# A nanobody against a glutaredoxin domain-containing protein

The starting design is a 122-residue nanobody (VHH) that uses its three CDR loops and part of its framework to sit against a glutaredoxin domain-containing protein from Ardenticatenales. All structures and binding changes described here are computed, and none has been checked by experiment.

Target sequence: MNLFQRKRQRPFIYPTERRDIELVMYARTFGCWDQARAEAWLREHSIPYRVVDISREPGAAERLLHWVGYLSVPTFIIARPGEDEPIAPPEPLNGRRPRGLHRGTLITEPSNEQLLAFLLDHKLVAIADNELAV

Starting nanobody: QVQLVESGGGLVQAGGSLRLSCAASGSISSFYEIGWYRQAPGKQRELVAVILSNGSTVYADSVEGRSTISSDNAKNTVYLQLSSLKPEDTAVYYCNANRPSGPNPYEEEEYWGQGTQVTVSS

In silico complex, binder last:
Amino acid sequence: MNLFQRKRQRPFIYPTERRDIELVMYARTFGCWDQARAEAWLREHSIPYRVVDISREPGAAERLLHWVGYLSVPTFIIARPGEDEPIAPPEPLNGRRPRGLHRGTLITEPSNEQLLAFLLDHKLVAIADNELAV
Amino acid sequence: QVQLVESGGGLVQAGGSLRLSCAASGSISSFYEIGWYRQAPGKQRELVAVILSNGSTVYADSVEGRSTISSDNAKNTVYLQLSSLKPEDTAVYYCNANRPSGPNPYEEEEYWGQGTQVTVSS
Repeated sequence: MNLFQRKRQRPFIYPTERRDIELVMYARTFGCWDQARAEAWLREHSIPYRVVDISREPGAAERLLHWVGYLSVPTFIIARPGEDEPIAPPEPLNGRRPRGLHRGTLITEPSNEQLLAFLLDHKLVAIADNELAV
Repeated sequence: QVQLVESGGGLVQAGGSLRLSCAASGSISSFYEIGWYRQAPGKQRELVAVILSNGSTVYADSVEGRSTISSDNAKNTVYLQLSSLKPEDTAVYYCNANRPSGPNPYEEEEYWGQGTQVTVSS
């Protein structure tokens, strides 16, 4: 074992300068575990997002129900800045379960890895590989 | 622990009305979400109507305009009034309630009733 060899560090995730779209999180005021975990991850990586609280914003719960079939939070959408609807209709569920499913402009209750993949697809984040800094 | 008991189901003719009741064994004002789901044979359970923590109500498209959800906090009871009933409304209707589990914001208590059958004949 080479004890002096520096181990590869975790990839560095950072927000891009893209501002023609916005990450919007549909949430509850008193959130669940999935909501708390996703928010902690986004803040850890300084990823900007805007909250739509389904318990406070008129029409938000109805929109979420229409897209997902449940009031499942967190649900993330890709929207134009300041808009509360996706820039394009989410791909239909087609009998699939909504949890973790990448639907183009929408994802419901993602893991942090699924949320990362979603953000990468929309170029809202980028990854730098710290391995070269050894 | 809270128990939820549904009542008011039964057989009703198409075009008729029915009121479902969900009696809770504890205070319903502690729930951030309480309401009704239904499950028809061979289908996934679906939301029908809920009351949110701010008092607003949310309805599925399939019952919009034909249903009213309400609560009586003094009786710890939530009601679902269904009118203009259709055979497609045939399902087991379940009461569901969610609240925080103490001070931890990501721990929840979720409660389900055992369901009441609604059958709408043509």

Numbering is sequential along each chain and follows no antibody scheme. In CDR1, binder Y32 rests against target R28. In CDR2, binder N54 lies against target S55 and hydrogen bonds to its backbone, while binder V58 meets the target helix bearing A61 and L65.

From the framework, L47 touches target L65 and L71, and R45 makes a backbone hydrogen bond to target Y70. In CDR3, binder P100 and E108 contact target F30 and C32, respectively. Binder Y106 covers target W33 and A36 and shares a main-chain hydrogen bond with W33.

## CDR1 and the ends of CDR3

Is Y32→F expected to increase the affinity of the binder for the target?

Result: No, a large decrease is expected. Binder Y32 lies against target R28, and with phenylalanine the nanobody has no reliable placement. Only the hydroxyl is removed, which suggests that a polar tip matters in this spot, although the starting contacts show no hydrogen bond for it.

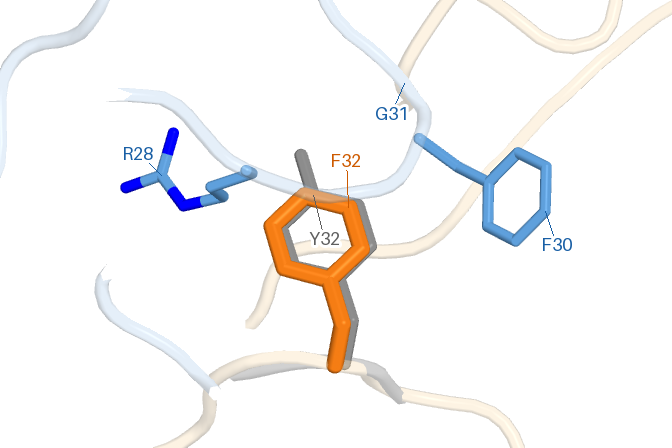
Y32→F near target R28, F30 and G31, with the old side chain in gray, the new one in orange and target residues in blue. Throughout, dashed lines are the polar contacts of just the one model drawn; some don't hold up in repeat predictions, and the text doesn't count them.

Is the variant with N98→P and E110→N best tagged better, worse or tie?

Result: Worse, by a wide predicted margin. Neither original CDR3 residue holds a lasting contact with the target, so lost contacts do not explain why the modelled complex becomes uncertain. Proline restricts the backbone and may distort the loop, but its effect is not isolated.

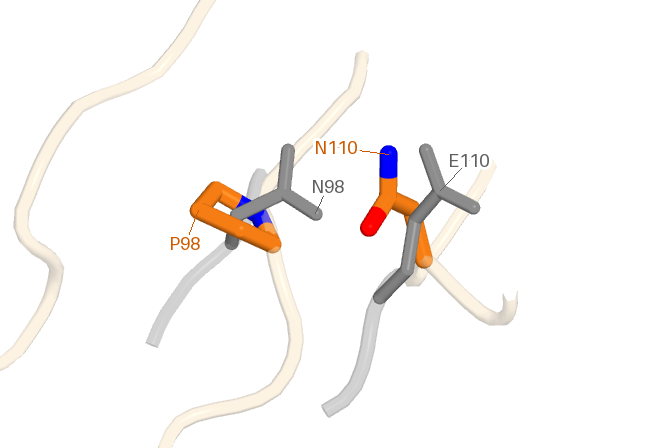
N98→P and E110→N, laid onto the parent's pose, with no target residue near enough to draw.

## CDR2 and its neighboring loops

Should I prioritize E33→D with T57→R when choosing which binders to make?

Result: No, deprioritize it; predicted binding falls sharply. In the parent, binder E33 grazes target L71 and binder T57 grazes target E62. An arginine might seem a natural partner for that glutamate, but the variant gives no dependable structure in which to find such a pair. Either substitution could be responsible.

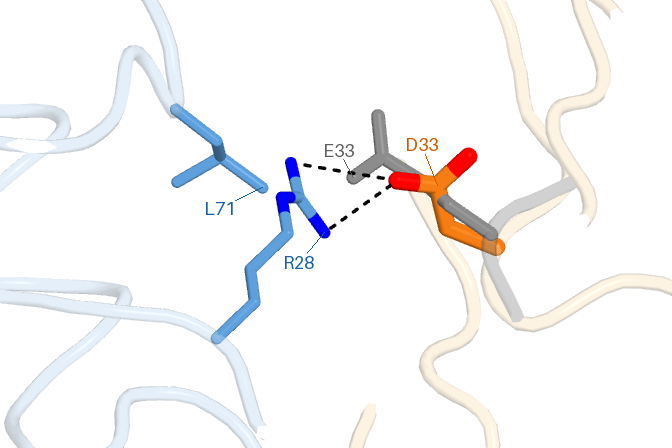
E33→D beside target R28 and L71.

Would the binder bind better or worse after N54→M?

Result: Worse, according to the prediction. Binder N54 hydrogen bonds to the backbone of target S55, and methionine has no amide to offer that exposed loop. Loss of the bond is a plausible cause, though the variant's position is too uncertain to confirm it.

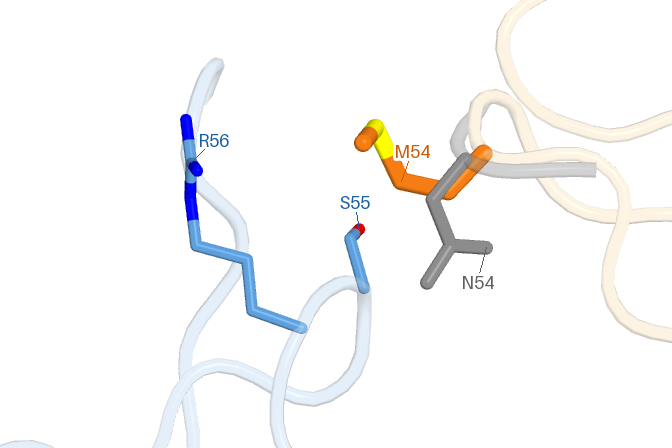
N54→M beside target S55 and R56.

Are L52→E, P105→D and E108→M together expected to raise affinity?

Result: No, a steep drop is expected, with no clear docking arrangement. Binder L52 sits at the edge of target I54, A61 and L71, binder P105 brushes target F30 and G31, and binder E108 rests on target C32. Placing acids near largely nonpolar surfaces may be costly, but the three effects cannot be separated.

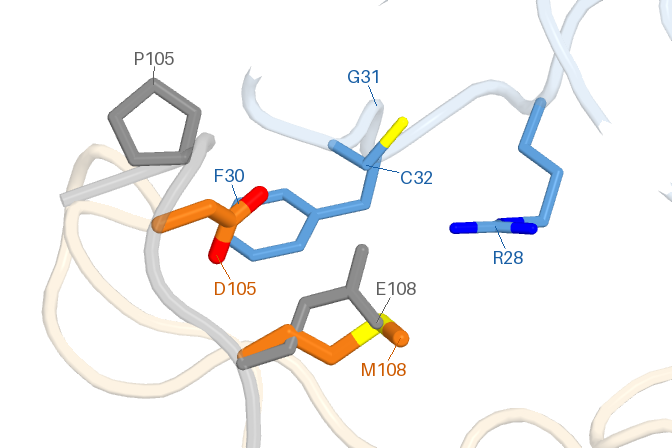
P105→D and E108→M, laid onto the parent's pose, with target R28, F30, G31 and C32.

Which tag fits L52→S, N54→V and N104→E: better, worse or tie?

Result: Worse, and greatly so in the prediction. Serine shortens the side chain that just reaches target I54, A61 and L71, and valine removes the amide beside target S55. Binder N104 has no regular partner to lose. The variant cannot be placed reliably, so a weakened CDR2 contact is only an inference.

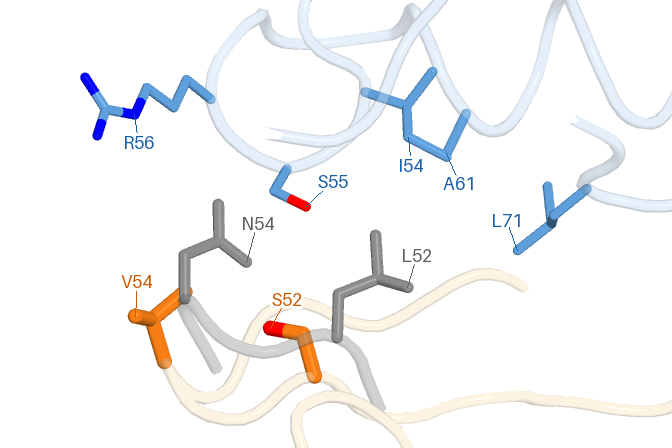
N54→V and L52→S, laid onto the parent's pose, with target I54, S55, R56, A61 and L71.

Should L52→F with S56→K be a priority for making?

Result: Yes, prioritize it; predicted binding rises. Where leucine only skims the surface, binder F52 settles against target I54 and S55. Binder S56 has no stable contact, whereas K56 reaches target S55 and forms a salt bridge with target E62. Binder V50 also gains contact with target L71, while binder N54 stops packing against target S55 but keeps its hydrogen bond.

A larger ring filling space and a long cation reaching an acid could both help. The pair is carried forward in the new parent sequence.

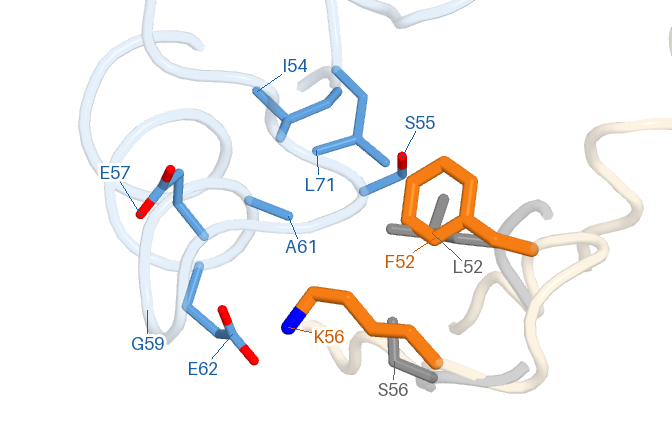
L52→F and S56→K among target I54, S55, E57, G59, A61, E62 and L71.

## The target's R28 loop and A61 helix

Would binding be better or worse after Y32→K?

Result: Much worse, as computed. The tyrosine ring lying against target R28 gives way to a flexible cation, and no trustworthy complex emerges. Repulsion from the arginine may contribute, but neutral phenylalanine also fares badly, which points to a need for tyrosine itself.

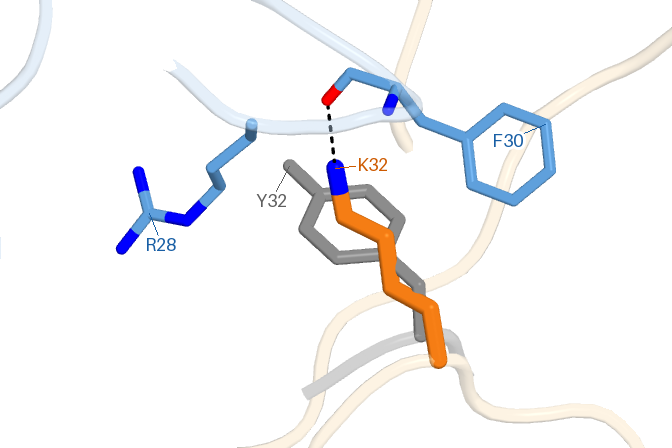
Y32→K beside target R28 and F30.

Is affinity expected to increase with N54→L, T57→I and V58→D?

Result: No, a large decrease is expected. In the parent, these binder positions respectively hydrogen bond to target S55, graze target E62 and rest on target A61. The variant's placement is unresolved. It may suffer from losing the amide, from bringing an acid to a nonpolar patch near target E62, or from both.

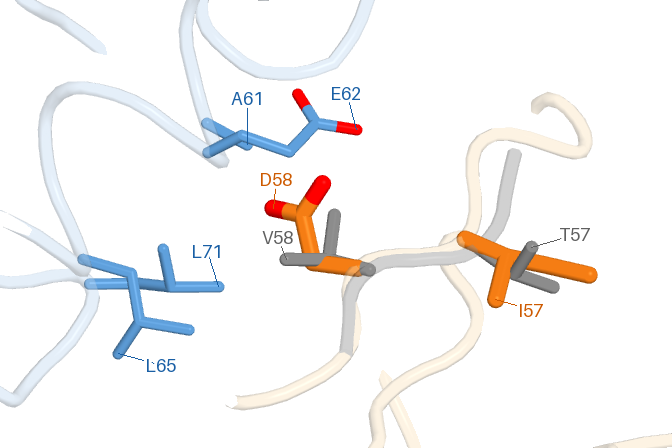
V58→D and T57→I, laid onto the parent's pose, with target A61, E62, L65 and L71.

## CDR3 and the target helices

How should Y106→G be tagged: better, worse or tie?

Result: Better, in the prediction. In the current parent, binder Y106 leans on target A36. Glycine gives up that side-chain contact and makes a main-chain hydrogen bond with target G31. Its small size and flexibility probably let CDR3 fit more closely to the target backbone. G106 joins the parent sequence.

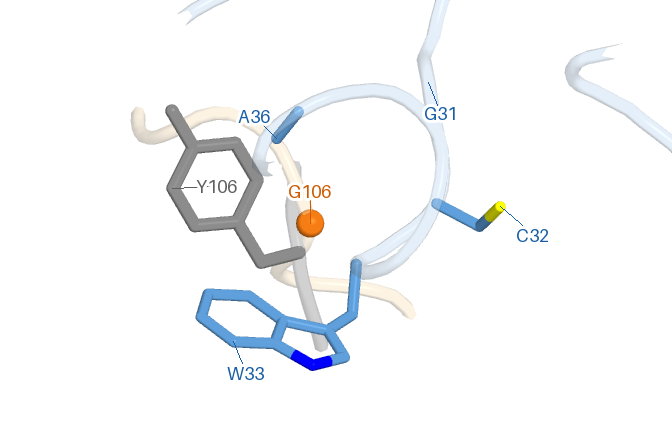
Y106→G with target G31, C32, W33 and A36.

Should I give priority to E107→Q?

Result: There is no particular reason to; predicted binding is about the same. Neither glutamate nor glutamine keeps a contact with the target here, so the charge appears to matter little. The parent sequence retains E107.

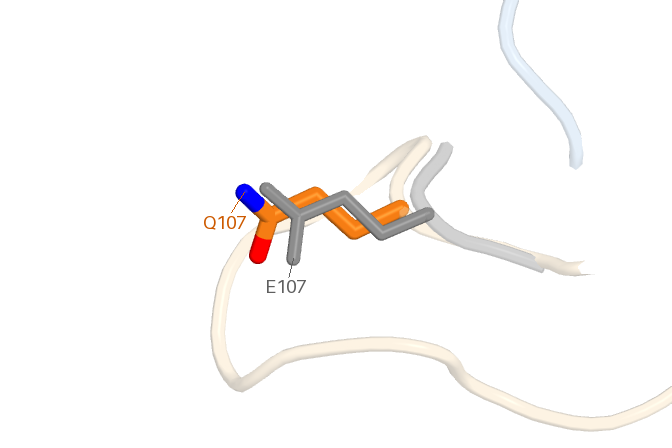
E107→Q, with no target residue close enough to draw.

Would the nanobody bind better or worse with V58→L, P105→L and E108→D?

Result: Far worse, the prediction suggests, and without a convincing bound position. Binder V58 touches target A61, binder P105 skims target G31 and A36, and binder E108 meets target C32. Extra bulk at the helix, a less rigid CDR3 or a shorter acid could each disturb the fit, and this variant does not distinguish among them.

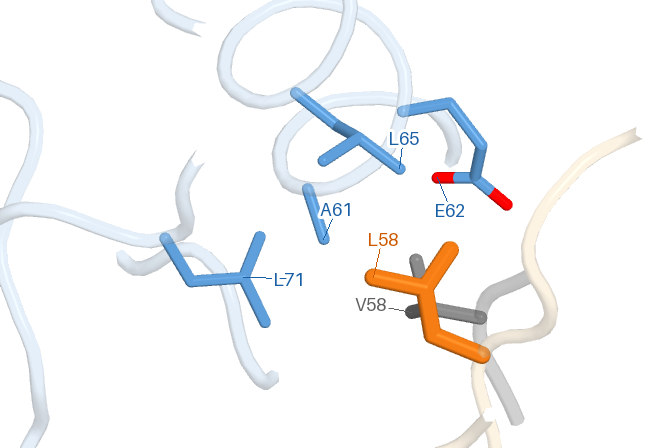
V58→L facing target A61, E62, L65 and L71.

## Around target R28 to W33

Is Y32→R expected to strengthen binding?

Result: No, a large loss is expected. Binder Y32 now lies against target F30. Arginine hydrogen bonds to the backbone of that residue, but it also presses against target R28, bringing like charges together. Elsewhere, binder V50 loses target L71 and binder G106 loses its bond to target G31. The new bond apparently cannot make up for these changes and the missing tyrosine.

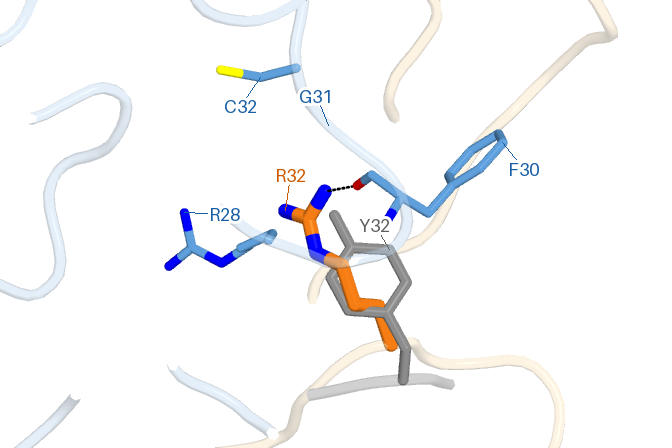
Y32→R with target R28, F30, G31 and C32.

Better, worse or tie: which describes N98→L, P103→L and E107→Q?

Result: Better, as modelled. Binder N98 has no persistent contact, but L98 lies against target R28 and F30, where leucine suits the arginine's hydrocarbon stem and the aromatic ring. Binder position 103 stays unengaged, and Q107 now brushes target G31 and W33. Binder Y32 gains packing and hydrogen bonds with target T29, while binder G106 loses its bond to target G31.

L98 is the likeliest contributor, since E107→Q alone changes little, but it is not tested separately. All three substitutions enter the parent sequence.

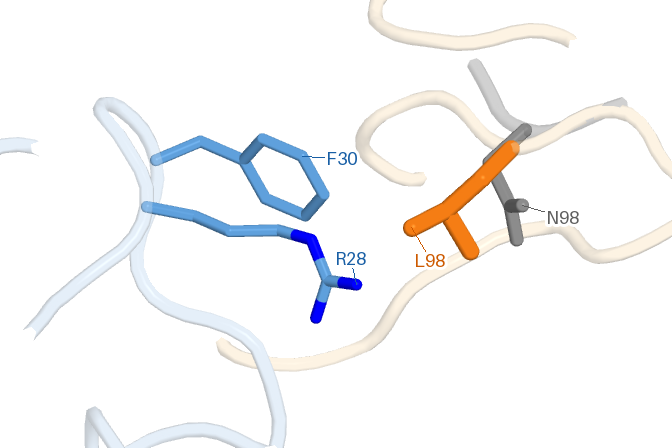
N98→L beside target R28 and F30.

Should I prioritize the variant with G106→Y and E108→Y?

Result: No, deprioritize it; computed binding falls. Binder Y106 keeps the main-chain bond that G106 now makes with target W33 and adds contact with target A36. Binder Y108 still touches target C32, but lacks the glutamate's contact with target F30 and its hydrogen bond to the backbone of target W33. Binder L98 also loses target F30.

A carboxylate suits an exposed backbone NH near the start of a helix, so its removal may matter, although the restored bulk at position 106 could share the blame.

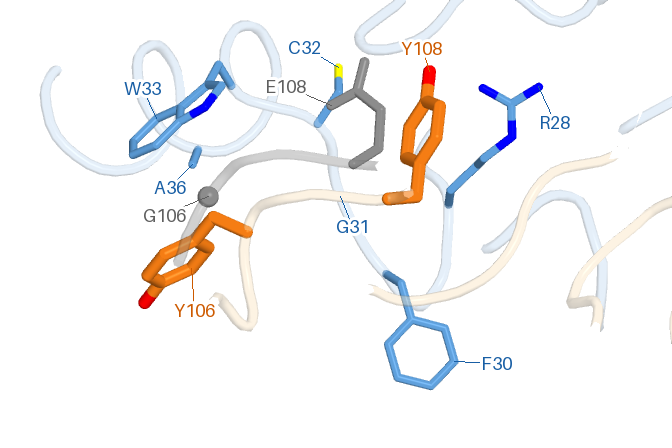
E108→Y and G106→Y with target R28, F30, G31, C32, W33 and A36.

Would the binder do better or worse after E33→L, F52→D and G106→S?

Result: Far worse in predicted binding, with no well-defined complex. In the parent, binder E33 forms a salt bridge with target R28, binder F52 covers target I54, S55 and A61, and binder G106 bonds to the backbone of target W33. Leucine cannot pair with a charge, aspartate is poorly suited to a mostly nonpolar patch, and serine is less flexible than glycine. Any of these could contribute.

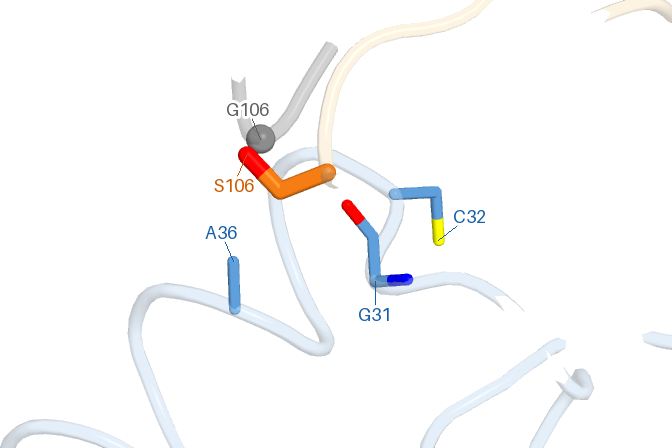
G106→S, laid onto the parent's pose, with target G31, C32 and A36.

## The whole interface

The best design carries L52→F, S56→K, N98→L, P103→L, Y106→G and E107→Q. It is predicted to bind far better than the starting nanobody, and its interface is modelled with confidence.

Final sequence: QVQLVESGGGLVQAGGSLRLSCAASGSISSFYEIGWYRQAPGKQRELVAVIFSNGKTVYADSVEGRSTISSDNAKNTVYLQLSSLKPEDTAVYYCNALRPSGLNPGQEEEYWGQGTQVTVSS

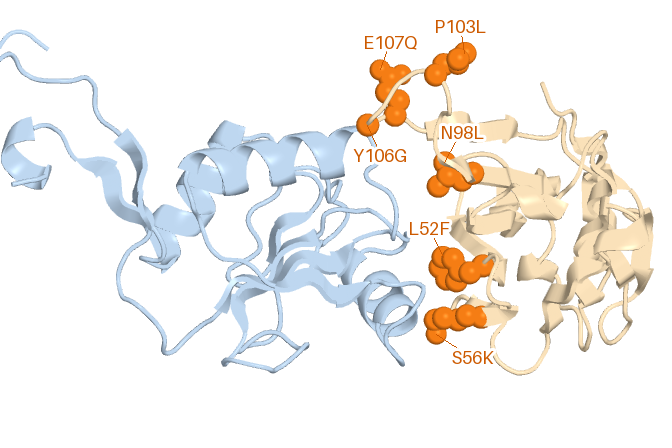
The whole final complex, with the target in pale blue, the binder in pale orange and side chains that differ from the start as orange spheres.

What does this target want from a binder?

Along the target loop from R28 to F30, the predictions favor tyrosine at binder position 32, which packs there and hydrogen bonds to target T29 and S55. The best model surrounds it with an acid at binder position 33 to pair with target R28, and with nonpolar L98 and P100 against target F30. Near target W33, they favor backbone hydrogen bonding, supplied by glycine at binder position 106 and glutamate at 108.

In CDR2, the favored combination is an aromatic ring at 52 over target I54 and a lysine at 56 reaching target E62, with asparagine at 54 for the backbone of target S55. Binder L47, V50 and V58 provide aliphatic cover for target A61, L65 and L71, while framework Y37 and R45 engage target Y70.

The predictions argue most directly against phenylalanine, lysine or arginine at binder position 32 and methionine at 54. Less certainly, because the evidence comes from combined substitutions, they also discourage acids at 52 or 58, proline at 98, and replacement of binder E33 or E108.